# Residue replacements in a minibinder against a Janibacter SGNH/GDSL hydrolase

The surface that the binder covers on its target, an SGNH/GDSL hydrolase family protein from Janibacter, combines a helical patch with neighbouring loops and mixes arginines and glutamates with tryptophans and small residues. The 63-residue minibinder meets it through its first helix, the following loop and its C-terminal tail. Structures and outcomes alike are computed rather than measured, each effect reflecting how a predicted interface is rated.

Target sequence: MSTDDQDRVRTFIYGSCVSRDTLETMGDTHELIAYVARQSAVSAGHPAEGVWSKLEPIESPFQRRNVQGDIEGDALTQLARRADEVDVLVIDLIDERGGVVEVGGGYVSRLAELWRAGGAEATSDGHQIDFGTDEHFALWSPAIARLAAEIDELGLTDRVVVLETAWADALDDGESLEAKESGLTPDEANARYRRYYDRVRRLGWQVVTLPAELTASTREHQWGASPFHYTAQAYGHLAAGIRDAVSPR

Starting binder: MTREEKKAIYKKFRKWLKKQEKKLKELKEANGGISPEVLAIISEKMKELGLPSEDAPLYLSED

Backbone model:
């Protein structure tokens, strides 16, 4: 009989709570070795000078690491450092939802941890680029292609799984979901995400798509109901998709 | 409004928001997530302070 954690599939997440929540259902077989969140592909490789020093202290080590990483644009550096250890690279696009601000010669992602630490005032001289606009997509499309090329250079292309999850507009009991996220309704977000996922499909990565019939939220989620907080059944489907898409070596 | 005055208003707003954390968490739990009520609390304070209230959702996400 073996309970050997040494055999667990070493997983790097470049994504959000959706990937993290999925992986939490897989703890017996998958180990999270790194988690880069809150960093748009537009920000990766494009440090935004002068932003970090303007922020108030961030007490949570997790939030601090991700905000600082986004400002530094460090996702590819973190991946390259761990590349030999990565059995699966899970990517999701949920944290693109806030768009970016061009500031300090680079980009930062307009997301809650940065904003609560003073991001609005720290980036007030910047140029805001909203998710889903033509301007954002014109930046994002080459950025995700560059990310794909760097991942290929690291030998990881066949280890990538992208989670494609539409935003839920209802709870699992059929009740309409009342909340927006990042100023978007589920219908608005899903329309905007369409060309981003279309772009991803041309990168040579495996994509696991949450079926529409499983795209529901629940008040039982650890963080409560939200357009991208799904049910246990939805996470089970995504987890099975990860297992099927990338076998351990 | 000067840049320094704007920074001071944002700092005042963020201090107010910090004081609301317990109340907002309790409302979120009672509502089973972020709701129009929780969003309105934030957006109305931002309007009172002259801040862009359309940004209120950016302060609420917890994932």
């Amino acid at each position: 009989m073996s309970t050997d954690d040494q055999d667990r599939v070493r997983t790097f997440i470049y994504g959000s709570c959706v990937s993290r929540d999925t992986l939490e259902t897989m703890g017996d077989t998958h180990e999270l070795i790194a988690y880069v969140a809150r960093q748009s592909a537009v920000s990766a490789g494009h440090p935004a000078e002068g932003v970090w020093s303007k922020l108030e202290p961030i007490e949570s080590p997790f939030q601090r690491r991700n905000v600082q990483g986004d400002i530094e644009g460090d996702a590819l550096t973190q991946l390259a450092r761990r590349a030999d250890e990565v059995d699966v690279l899970v990517i999701d696009l949920i944290d693109e939802r806030g768009g970016v601000v061009e500031v300090g010669g680079g980009y930062v992602s307009r997301l809650a941890e940065l904003w609560r630490a003073g991001g609005a005032e720290a980036t007030s001289d910047g140029h805001q680029i909203d998710f889903g606009t033509d301007e954002h997509f014109a930046l994002w499309s080459p950025a995700i292609a560059r990310l794909a090329a760097e991942i290929d250079e690291l030998g990881l292309t066949d280890r990538v799984v992208v989670l494609e999850t539409a935003w839920a507009d209802a709870l699992d009991d059929g009740e309409s979901l009342e909340a927006k996220e990042s100023g978007l309704t589920p219908d608005e977000a899903n329309a905007r995400y369409r060309r981003y996922y279309d772009r991803v499909r041309r990168l040579g990565w495996q994509v696991v798509t949450l079926p529409a019939e499983l795209t529901a939220s629940t008040r039982e989620h650890q963080w409560g109901a939200s357009p991208f907080h799904y049910t246990a059944q939805a996470y089970g489907h995504l987890a099975a998709g990860i297992r099927d898409a990338v076998s351990p070596r | 409004m000067t840049r320094e005055e704007k920074k001071a208003i944002y700092k005042k707003f963020r201090k107010w928001l910090k004081k609301q954390e317990k109340k907002l968490k309790e409302l979120k739990e009672a509502n089973g997530g972020i709701s129009p009520e929780v969003l309105a609390i934030i957006s109305e304070k931002m309007k009172e302070l002259g801040l862009p209230s359309e940004d209120a959702p950016l302060y609420l996400s917890e994932d």

Each mutant derives from the running best, initially the starting binder. Residues belong to the binder unless identified as the target's.

## 1. Asp63→Ser

Asp63 ends the tail, lying against target Cys17 and forming a salt bridge with target Arg38. Asp63→Ser probably leaves the binder holding the target about as tightly, as predicted, and is not kept. Serine only grazes target Cys17 and His229, which suggests that the salt bridge contributes little in this setting.

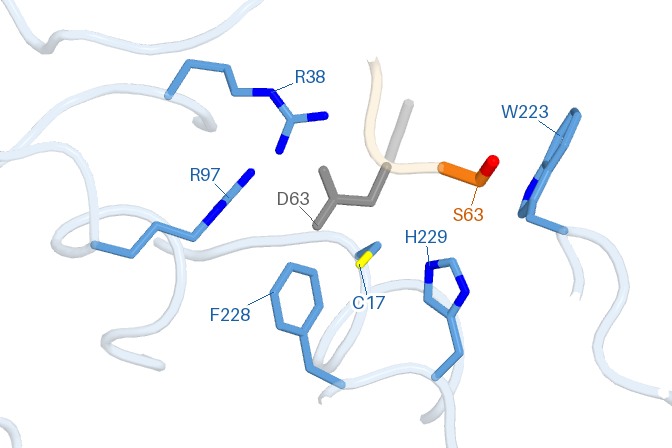
Asp63→Ser, with the old side chain in gray, the new one in orange and target residues, including Cys17, Arg38 and His229, in blue. The close-ups each come from a single predicted structure, whose polar contacts are dashed; the text counts only contacts that most of the models share.

## 2. Pro36→Arg + Tyr59→Trp + Ser61→Tyr

Pro36, in the second helix, has no lasting target contact. In the tail, Tyr59 rests against target Trp115 and Arg116, and both Tyr59 and Ser61 make backbone hydrogen bonds to that arginine. When binding is modelled for this mutant, the result is a large loss relative to the running best. No reliable bound arrangement emerges, so contacts cannot identify the cause.

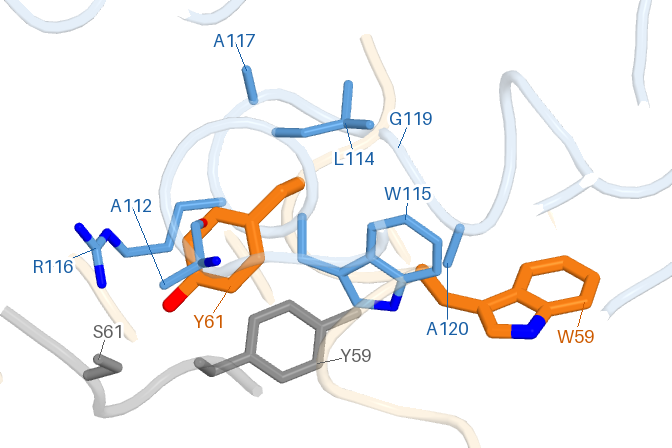
Tyr59→Trp + Ser61→Tyr, overlaid on the earlier design's pose beside target Ala112, Trp115 and Arg116.

## 3. Arg14→Gln + Ile34→Lys + Pro57→Arg

Arg14, in the first helix, pairs with target Glu56 and Glu121 and lies along target Arg116 to Gly118. Loop residue Ile34 brushes target Ala179, Glu181 and Ala225, while tail residue Pro57 covers target Ser182 and Gly183. Judged against the running best, the replacements confer greatly diminished predicted binding. The binder cannot be placed with confidence. Removing the charge of Arg14 may contribute, but is not tested alone.

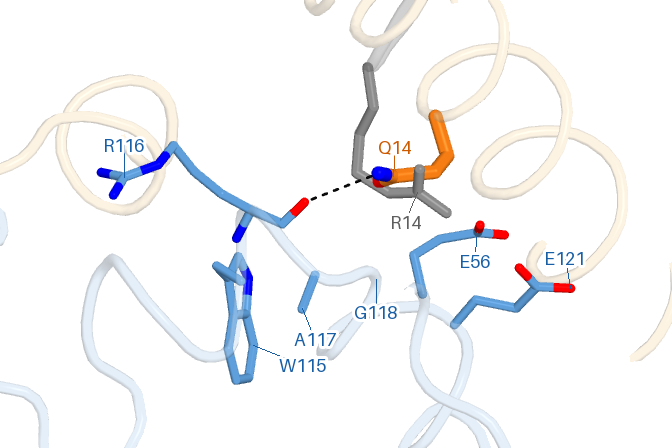
Arg14→Gln beside target Glu56, Arg116 and Glu121.

## 4. Lys11→Arg + Asp55→Tyr + Glu62→Ile

Lys11, in the first helix, just reaches target Glu56 and Glu121. In the tail, Asp55 forms a salt bridge with target Arg110, and Glu62 skims target Trp223. The mutant shows poorer predicted binding.

Arg11 pairs with target Glu56, and Tyr55 meets target Trp115 and Gln128. Ile62 lies against target Glu181, Phe228 and His229, with backbone hydrogen bonds to target Arg97 and Glu181. The Ile34 backbone gains a bond to target Lys180, but Asn31 and Gly32 lose theirs to target Arg219 and Ala225. These losses, with that of the Asp55 salt bridge, may outweigh the additions.

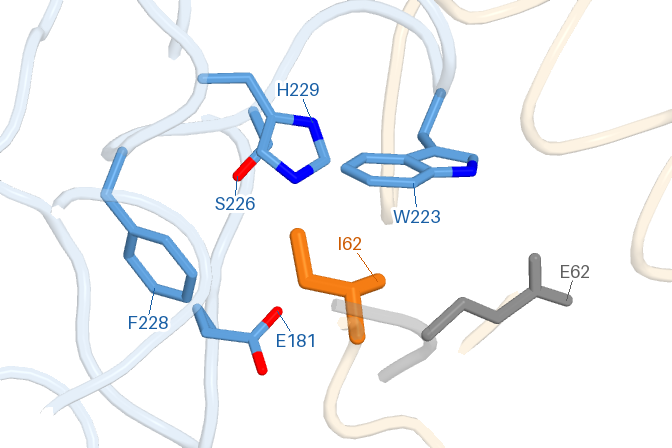
Glu62→Ile among target Glu181, Trp223, Phe228 and His229.

## 5. Pro57→Tyr

Pro57 sits against target loop residues Ser182 and Gly183. By prediction, Pro57→Tyr probably leaves the binder holding the target more tightly, and the mutant becomes the running best. Tyrosine retains that packing and hydrogen-bonds to target Arg110, while Ile34 settles against target Ala225 and Leu58 against target Leu111. The likely advantage is a ring that covers small residues while carrying a hydroxyl able to engage arginine.

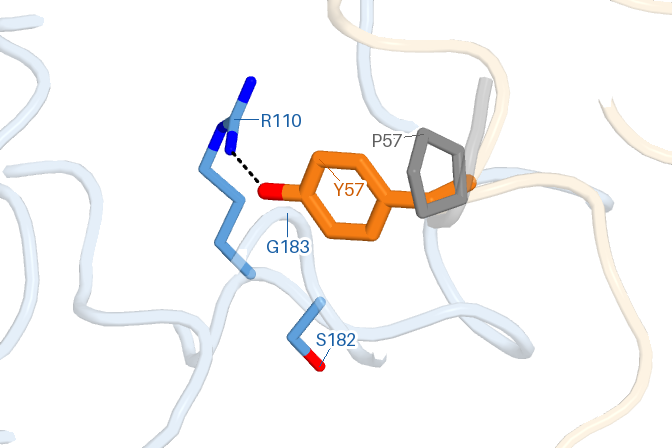
Pro57→Tyr with target Arg110, Ser182 and Gly183.

## 6. Asp63→Val

Asp63 now makes only glancing contact with target Cys17, Arg38, Trp223 and His229. Binding is computed for Asp63→Val, and the result is a loss relative to the running best. Valine leans on target Trp223, but a branched, nonpolar side chain may suit this partly charged site less well than aspartate or serine.

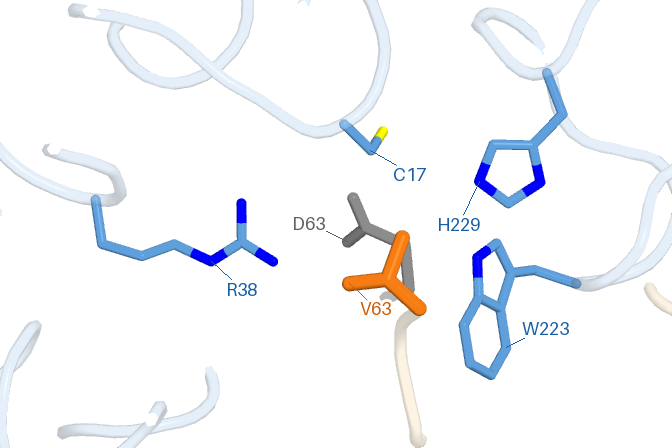
Asp63→Val with target Cys17, Arg38, Trp223 and His229.

## 7. Arg3→Gln + Tyr10→Trp + Lys28→Ser

Along the first helix, Arg3 pairs with target Asp125, Tyr10 covers target Ala120 and Glu121, and Lys28 has no regular partner. Judged against the running best, these replacements confer diminished modelled binding. Trp10 preserves the packing, Gln3 and Ser28 make no persistent contact, and Ile34 trades packing against target Ala225 for a backbone bond to it and contact with target Ser226. The missing Arg3 salt bridge is one possible cause.

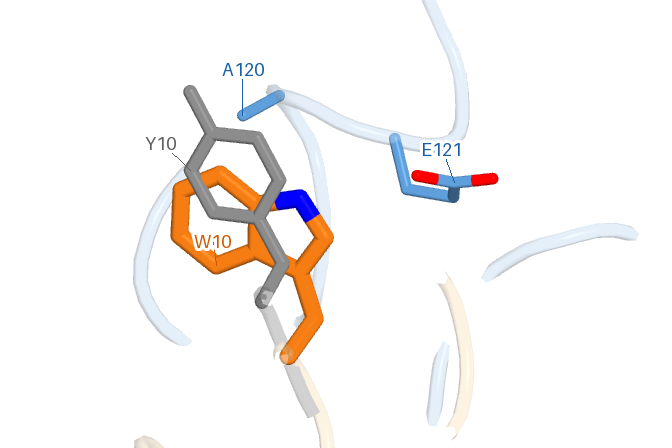
Tyr10→Trp beside target Ala120 and Glu121.

## 8. Arg14→Tyr + Leu58→Tyr + Asp63→Trp

Arg14 bridges target Glu56 and Glu121, Leu58 nestles among target Arg110, Leu111 and Trp115, and Asp63 remains loosely engaged. The mutant shows much poorer predicted binding. Tyr14 hydrogen-bonds to the target backbone at Gly118 and Glu121, and Trp63 lies against target Arg116. Tyr58 bonds to target Arg110, which loses its polar links to Asp55 and Tyr57. Neutral aromatics plausibly compensate poorly for the lost charge pairs, although their separate effects are unknown.

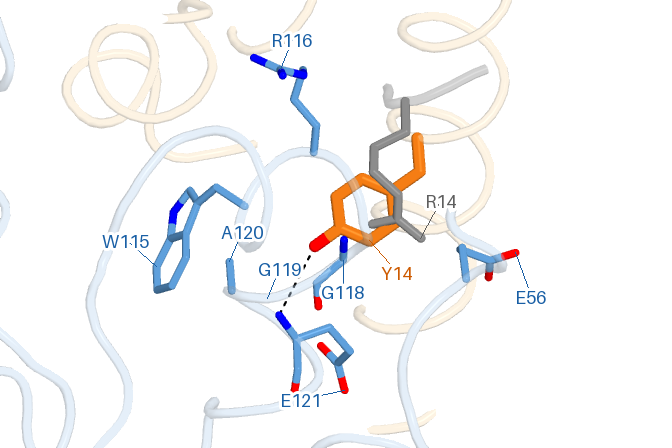
Arg14→Tyr with target Glu56, Gly118 and Glu121.

## 9. Gly33→Leu

Gly33, in the loop after the first helix, lightly touches target Trp223, Gly224 and Ala225. Gly33→Leu probably leaves the modelled binder holding the target less tightly. Leucine packs against target Ala225 while Ile34 loses that contact, so the added bulk may simply displace its neighbour or restrict a loop that needs glycine's flexibility.

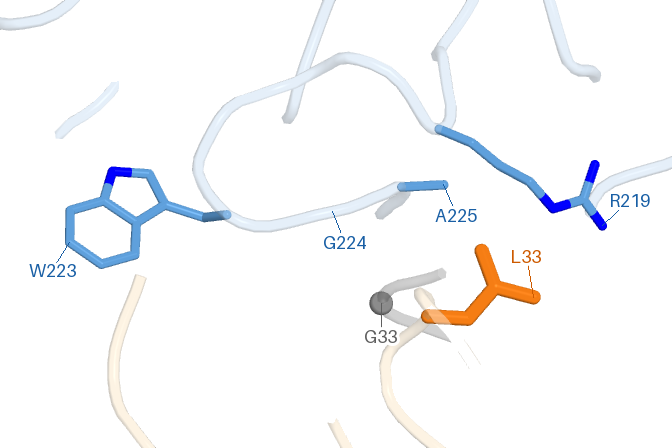
Gly33→Leu beside target Trp223, Gly224 and Ala225.

## 10. Ser61→Leu + Glu62→Val + Asp63→Asn

Ser61 grazes target Arg116, Glu62 touches target Ala112 and pairs with target Arg38 and Arg97, and Asp63 has only faint contacts. For this mutant, the predicted result is a gain in binding over the running best, and all three replacements are carried forward.

Leu61 fits against target Ala112, Glu113 and Arg116. Val62 meets target Glu181 and Phe228, Asn63 meets target Trp223, and their backbones bond to target Arg38 and His229, respectively. Target Arg116 also gains packing from Leu17 and a salt bridge from Glu21. A better seated tail apparently outweighs the loss of the Glu62 salt bridges, the Asp55 and Tyr57 links to target Arg110, and the Leu58 contact with target Leu111. No single replacement can take the credit.

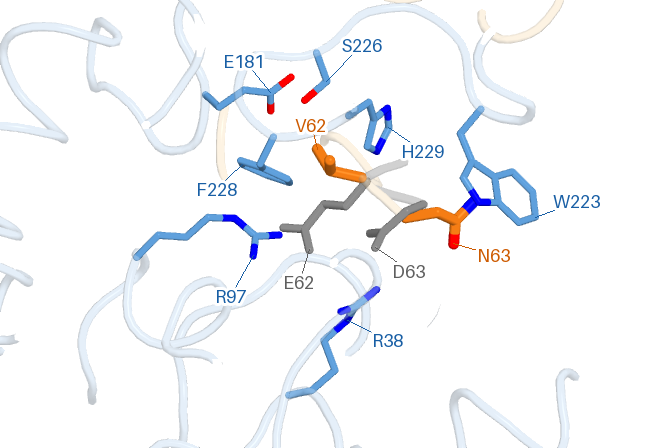
Glu62→Val + Asp63→Asn among target Arg38, Glu181, Trp223, Phe228 and His229.

## 11. Tyr10→Met

Tyr10 lies over Ala120 and Glu121 in the target's helical patch. Judged against the running best, Tyr10→Met confers sharply diminished predicted binding. The complex is too uncertain for contacts to be assigned. Because tryptophan preserves the packing in mutant 7, this site may need a flat ring that flexible methionine cannot imitate.

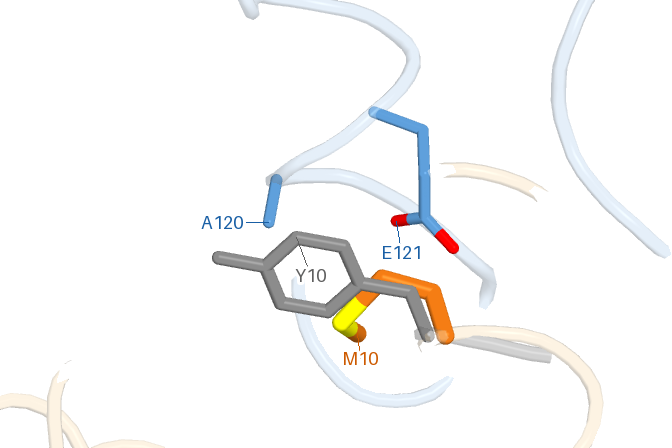
Tyr10→Met, overlaid on the earlier design's pose beside target Ala120 and Glu121.

## 12. Gly32→Asn

Loop residue Gly32 shares a backbone hydrogen bond with target Ala225. The Gly32→Asn mutant shows poorer computed binding. Asparagine keeps that bond and presses against target Arg219, but Asn31 loses its backbone bond to the same arginine. A side chain here seems to disturb the fit of the adjoining backbone.

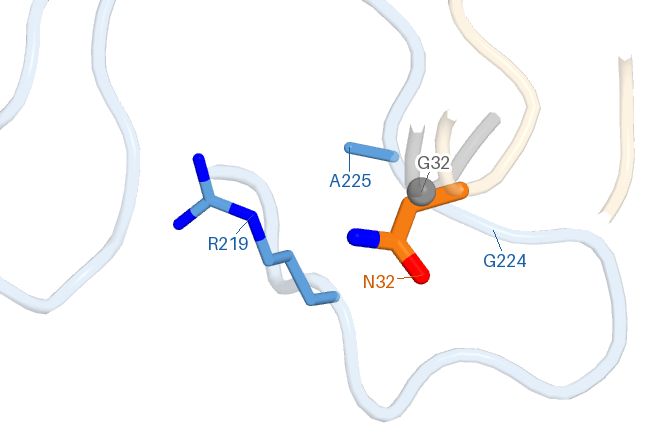
Gly32→Asn with target Arg219, Gly224 and Ala225.

## 13. Arg14→Ile + Lys18→Met + Glu21→Ser

In the first helix, Arg14 pairs with target Glu56 and Glu121, Glu21 pairs with target Arg116, and Lys18 has no stable contact. The replacements are expected to leave the binder holding the target less tightly. Ile14 and Met18 lie against target Arg116, which Ser21 scarcely reaches. Nonpolar packing appears to be an inadequate exchange for salt bridges on this charged patch.

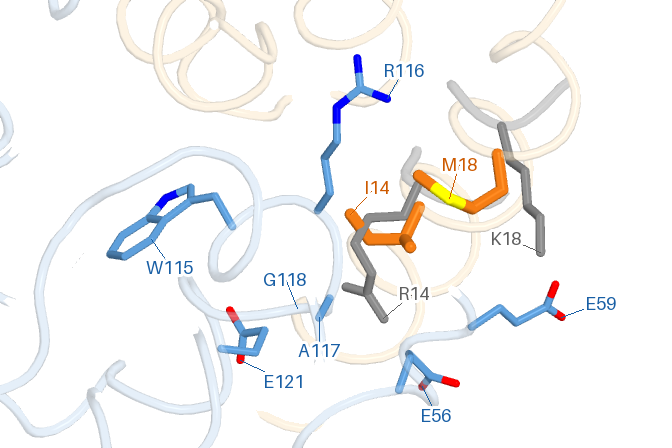
Arg14→Ile + Lys18→Met beside target Glu56, Arg116 and Glu121.

## 14. Lys28→Arg + Leu60→Ile + Asn63→Asp

Lys28 lacks a consistent partner, tail residue Leu60 brushes target Ala112, and Asn63 rests on target Trp223 with a backbone bond to target His229. When binding is modelled, the result is a gain over the running best, which this mutant replaces.

Arg28 hydrogen-bonds to the backbone of target Trp223, while Ile60 remains peripheral. Asp63 keeps the asparagine's contacts and adds a salt bridge with target Arg38. Asp55 and Tyr57 regain target Arg110, and Leu58 regains target Leu111, although Leu17 eases off target Arg116. The added polar links offer a plausible explanation, but their contributions are not separated.

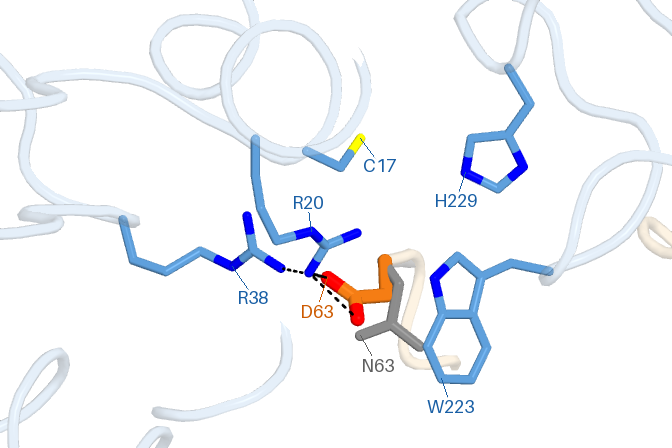
Asn63→Asp with target Arg38, Trp223 and His229.

## 15. Glu21→Gln + Arg28→Phe + Asn31→Met

Glu21 pairs with target Arg116, Arg28 bonds to the backbone of target Trp223, and Asn31, ending the first helix, offers its backbone to target Arg219. Judged against the running best, the replacements confer diminished predicted binding. Met31 keeps the backbone bond, but Gln21 and Phe28 merely graze their partners. Asp55 and Tyr57 also release target Arg110, so a thinner polar network is the likely reason.

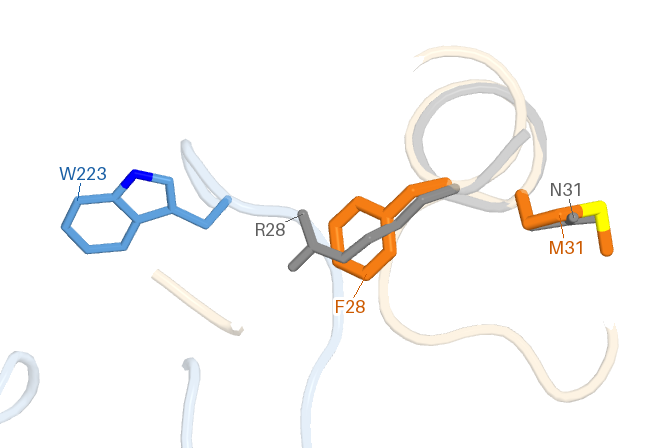
Arg28→Phe + Asn31→Met near target Trp223.

## 16. Leu17→Gln + Glu21→Pro + Ile34→Val

Leu17 skims target Arg116, the salt-bridge partner of Glu21. Ile34 sits against target Ala179 and Ser226 and shares a backbone bond with target Ala225. The mutant shows far poorer modelled binding. Gln17 stays marginal, Pro21 has no lasting contact, and Val34 loses only target Ala179. Proline, lacking a backbone amide hydrogen, may distort the first helix as well as removing the salt bridge.

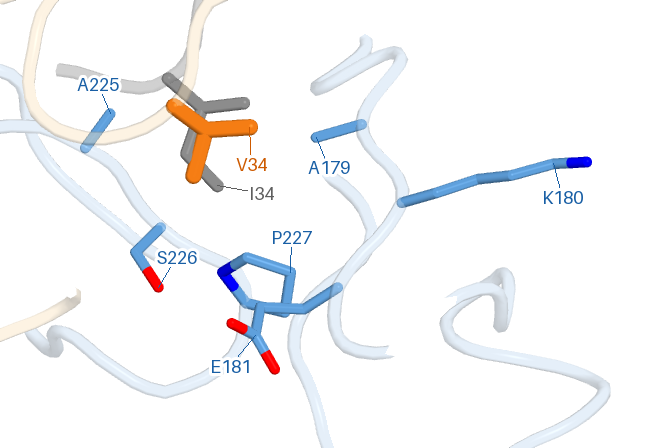
Ile34→Val among target Ala179, Ala225 and Ser226.

## 17. Arg28→Ile + Gly32→Glu + Tyr57→Asn

Arg28 and Gly32 bond to the target backbone at Trp223 and Ala225, respectively, while Tyr57 bonds to target Arg110 and covers target Ser182 and Gly183. By prediction, the replacements probably leave the binder holding the target much less tightly. Glu32 retains the backbone bond, but Ile28 disengages and Asn57 keeps only target Ser182. The shorter side chains at 28 and 57 presumably cannot reach the former hydrogen-bond partners.

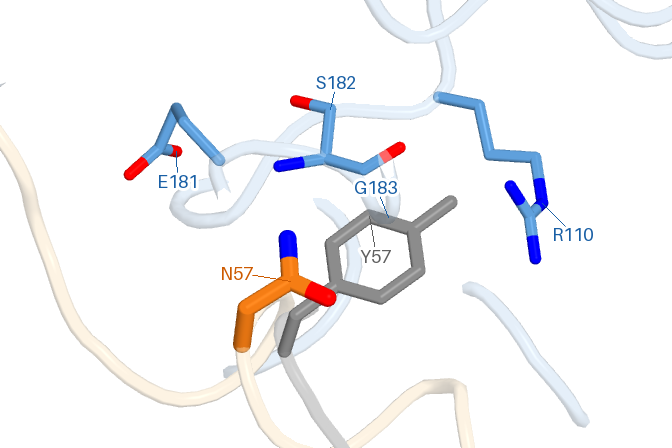
Tyr57→Asn with target Arg110, Ser182 and Gly183.

## 18. Arg28→Ile + Asp55→Trp + Val62→Tyr

Arg28 bonds to target Trp223, Asp55 pairs with target Arg110, and Val62 fits against target Glu181 and Phe228 with a backbone bond to target Arg38. For this mutant, the computed result is a large loss of binding relative to the running best. Ile28 again disengages, Trp55 turns to target Trp115 and Gln128, and Tyr62 retains only target Glu181. Bonds from Tyr57 to target Arg110 and from Asp63 to target His229 also disappear, suggesting that the bulky rings unseat the tail.

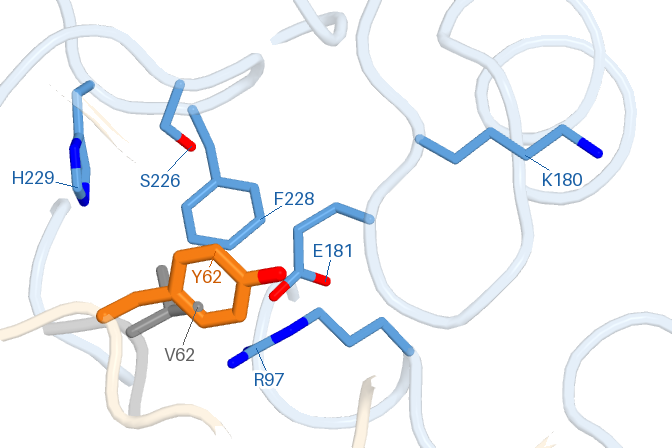
Val62→Tyr among target Glu181, Phe228 and His229.

## What the predictions favour

The overall best is mutant 14, predicted to bind far better than the starting binder. It carries Lys28→Arg + Pro57→Tyr + Leu60→Ile + Ser61→Leu + Glu62→Val, with position 63 restored to aspartate.

Final binder: MTREEKKAIYKKFRKWLKKQEKKLKELREANGGISPEVLAIISEKMKELGLPSEDAYLYILVD

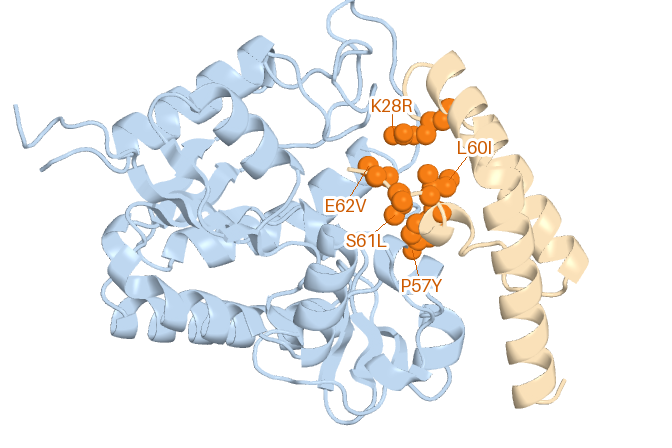
The final complex, with the target in pale blue, the binder in pale orange and side chains that differ from the start as orange spheres.

Along the first helix, the predictions favour an aromatic Tyr10 over target Ala120 and Glu121, followed by long, charged side chains: Arg14 for target Glu56 and Glu121, Glu21 for target Arg116, and Arg28 for the backbone of target Trp223. In the following loop they favour glycines at 32 and 33, with Asn31, Gly32 and Ile34 supplying backbone bonds to target Arg219 and Ala225.

In the tail, they favour an acidic Asp55 and a hydrogen-bonding ring at Tyr57 around target Arg110, with Leu58 and Tyr59 against target Trp115. Moderately sized nonpolar residues suit positions 61 and 62, and a small polar residue suits 63, where aspartate can pair with target Arg38. Of the retained replacements, only Tyr57 shows its benefit in isolation.

The predictions disfavour methionine at 10, added bulk at the loop glycines and valine at 63. Less directly, through combined replacements, they also argue against neutralising positions 14 and 21, putting proline within the first helix, making position 28 nonpolar, and placing large aromatics at 55 or 62.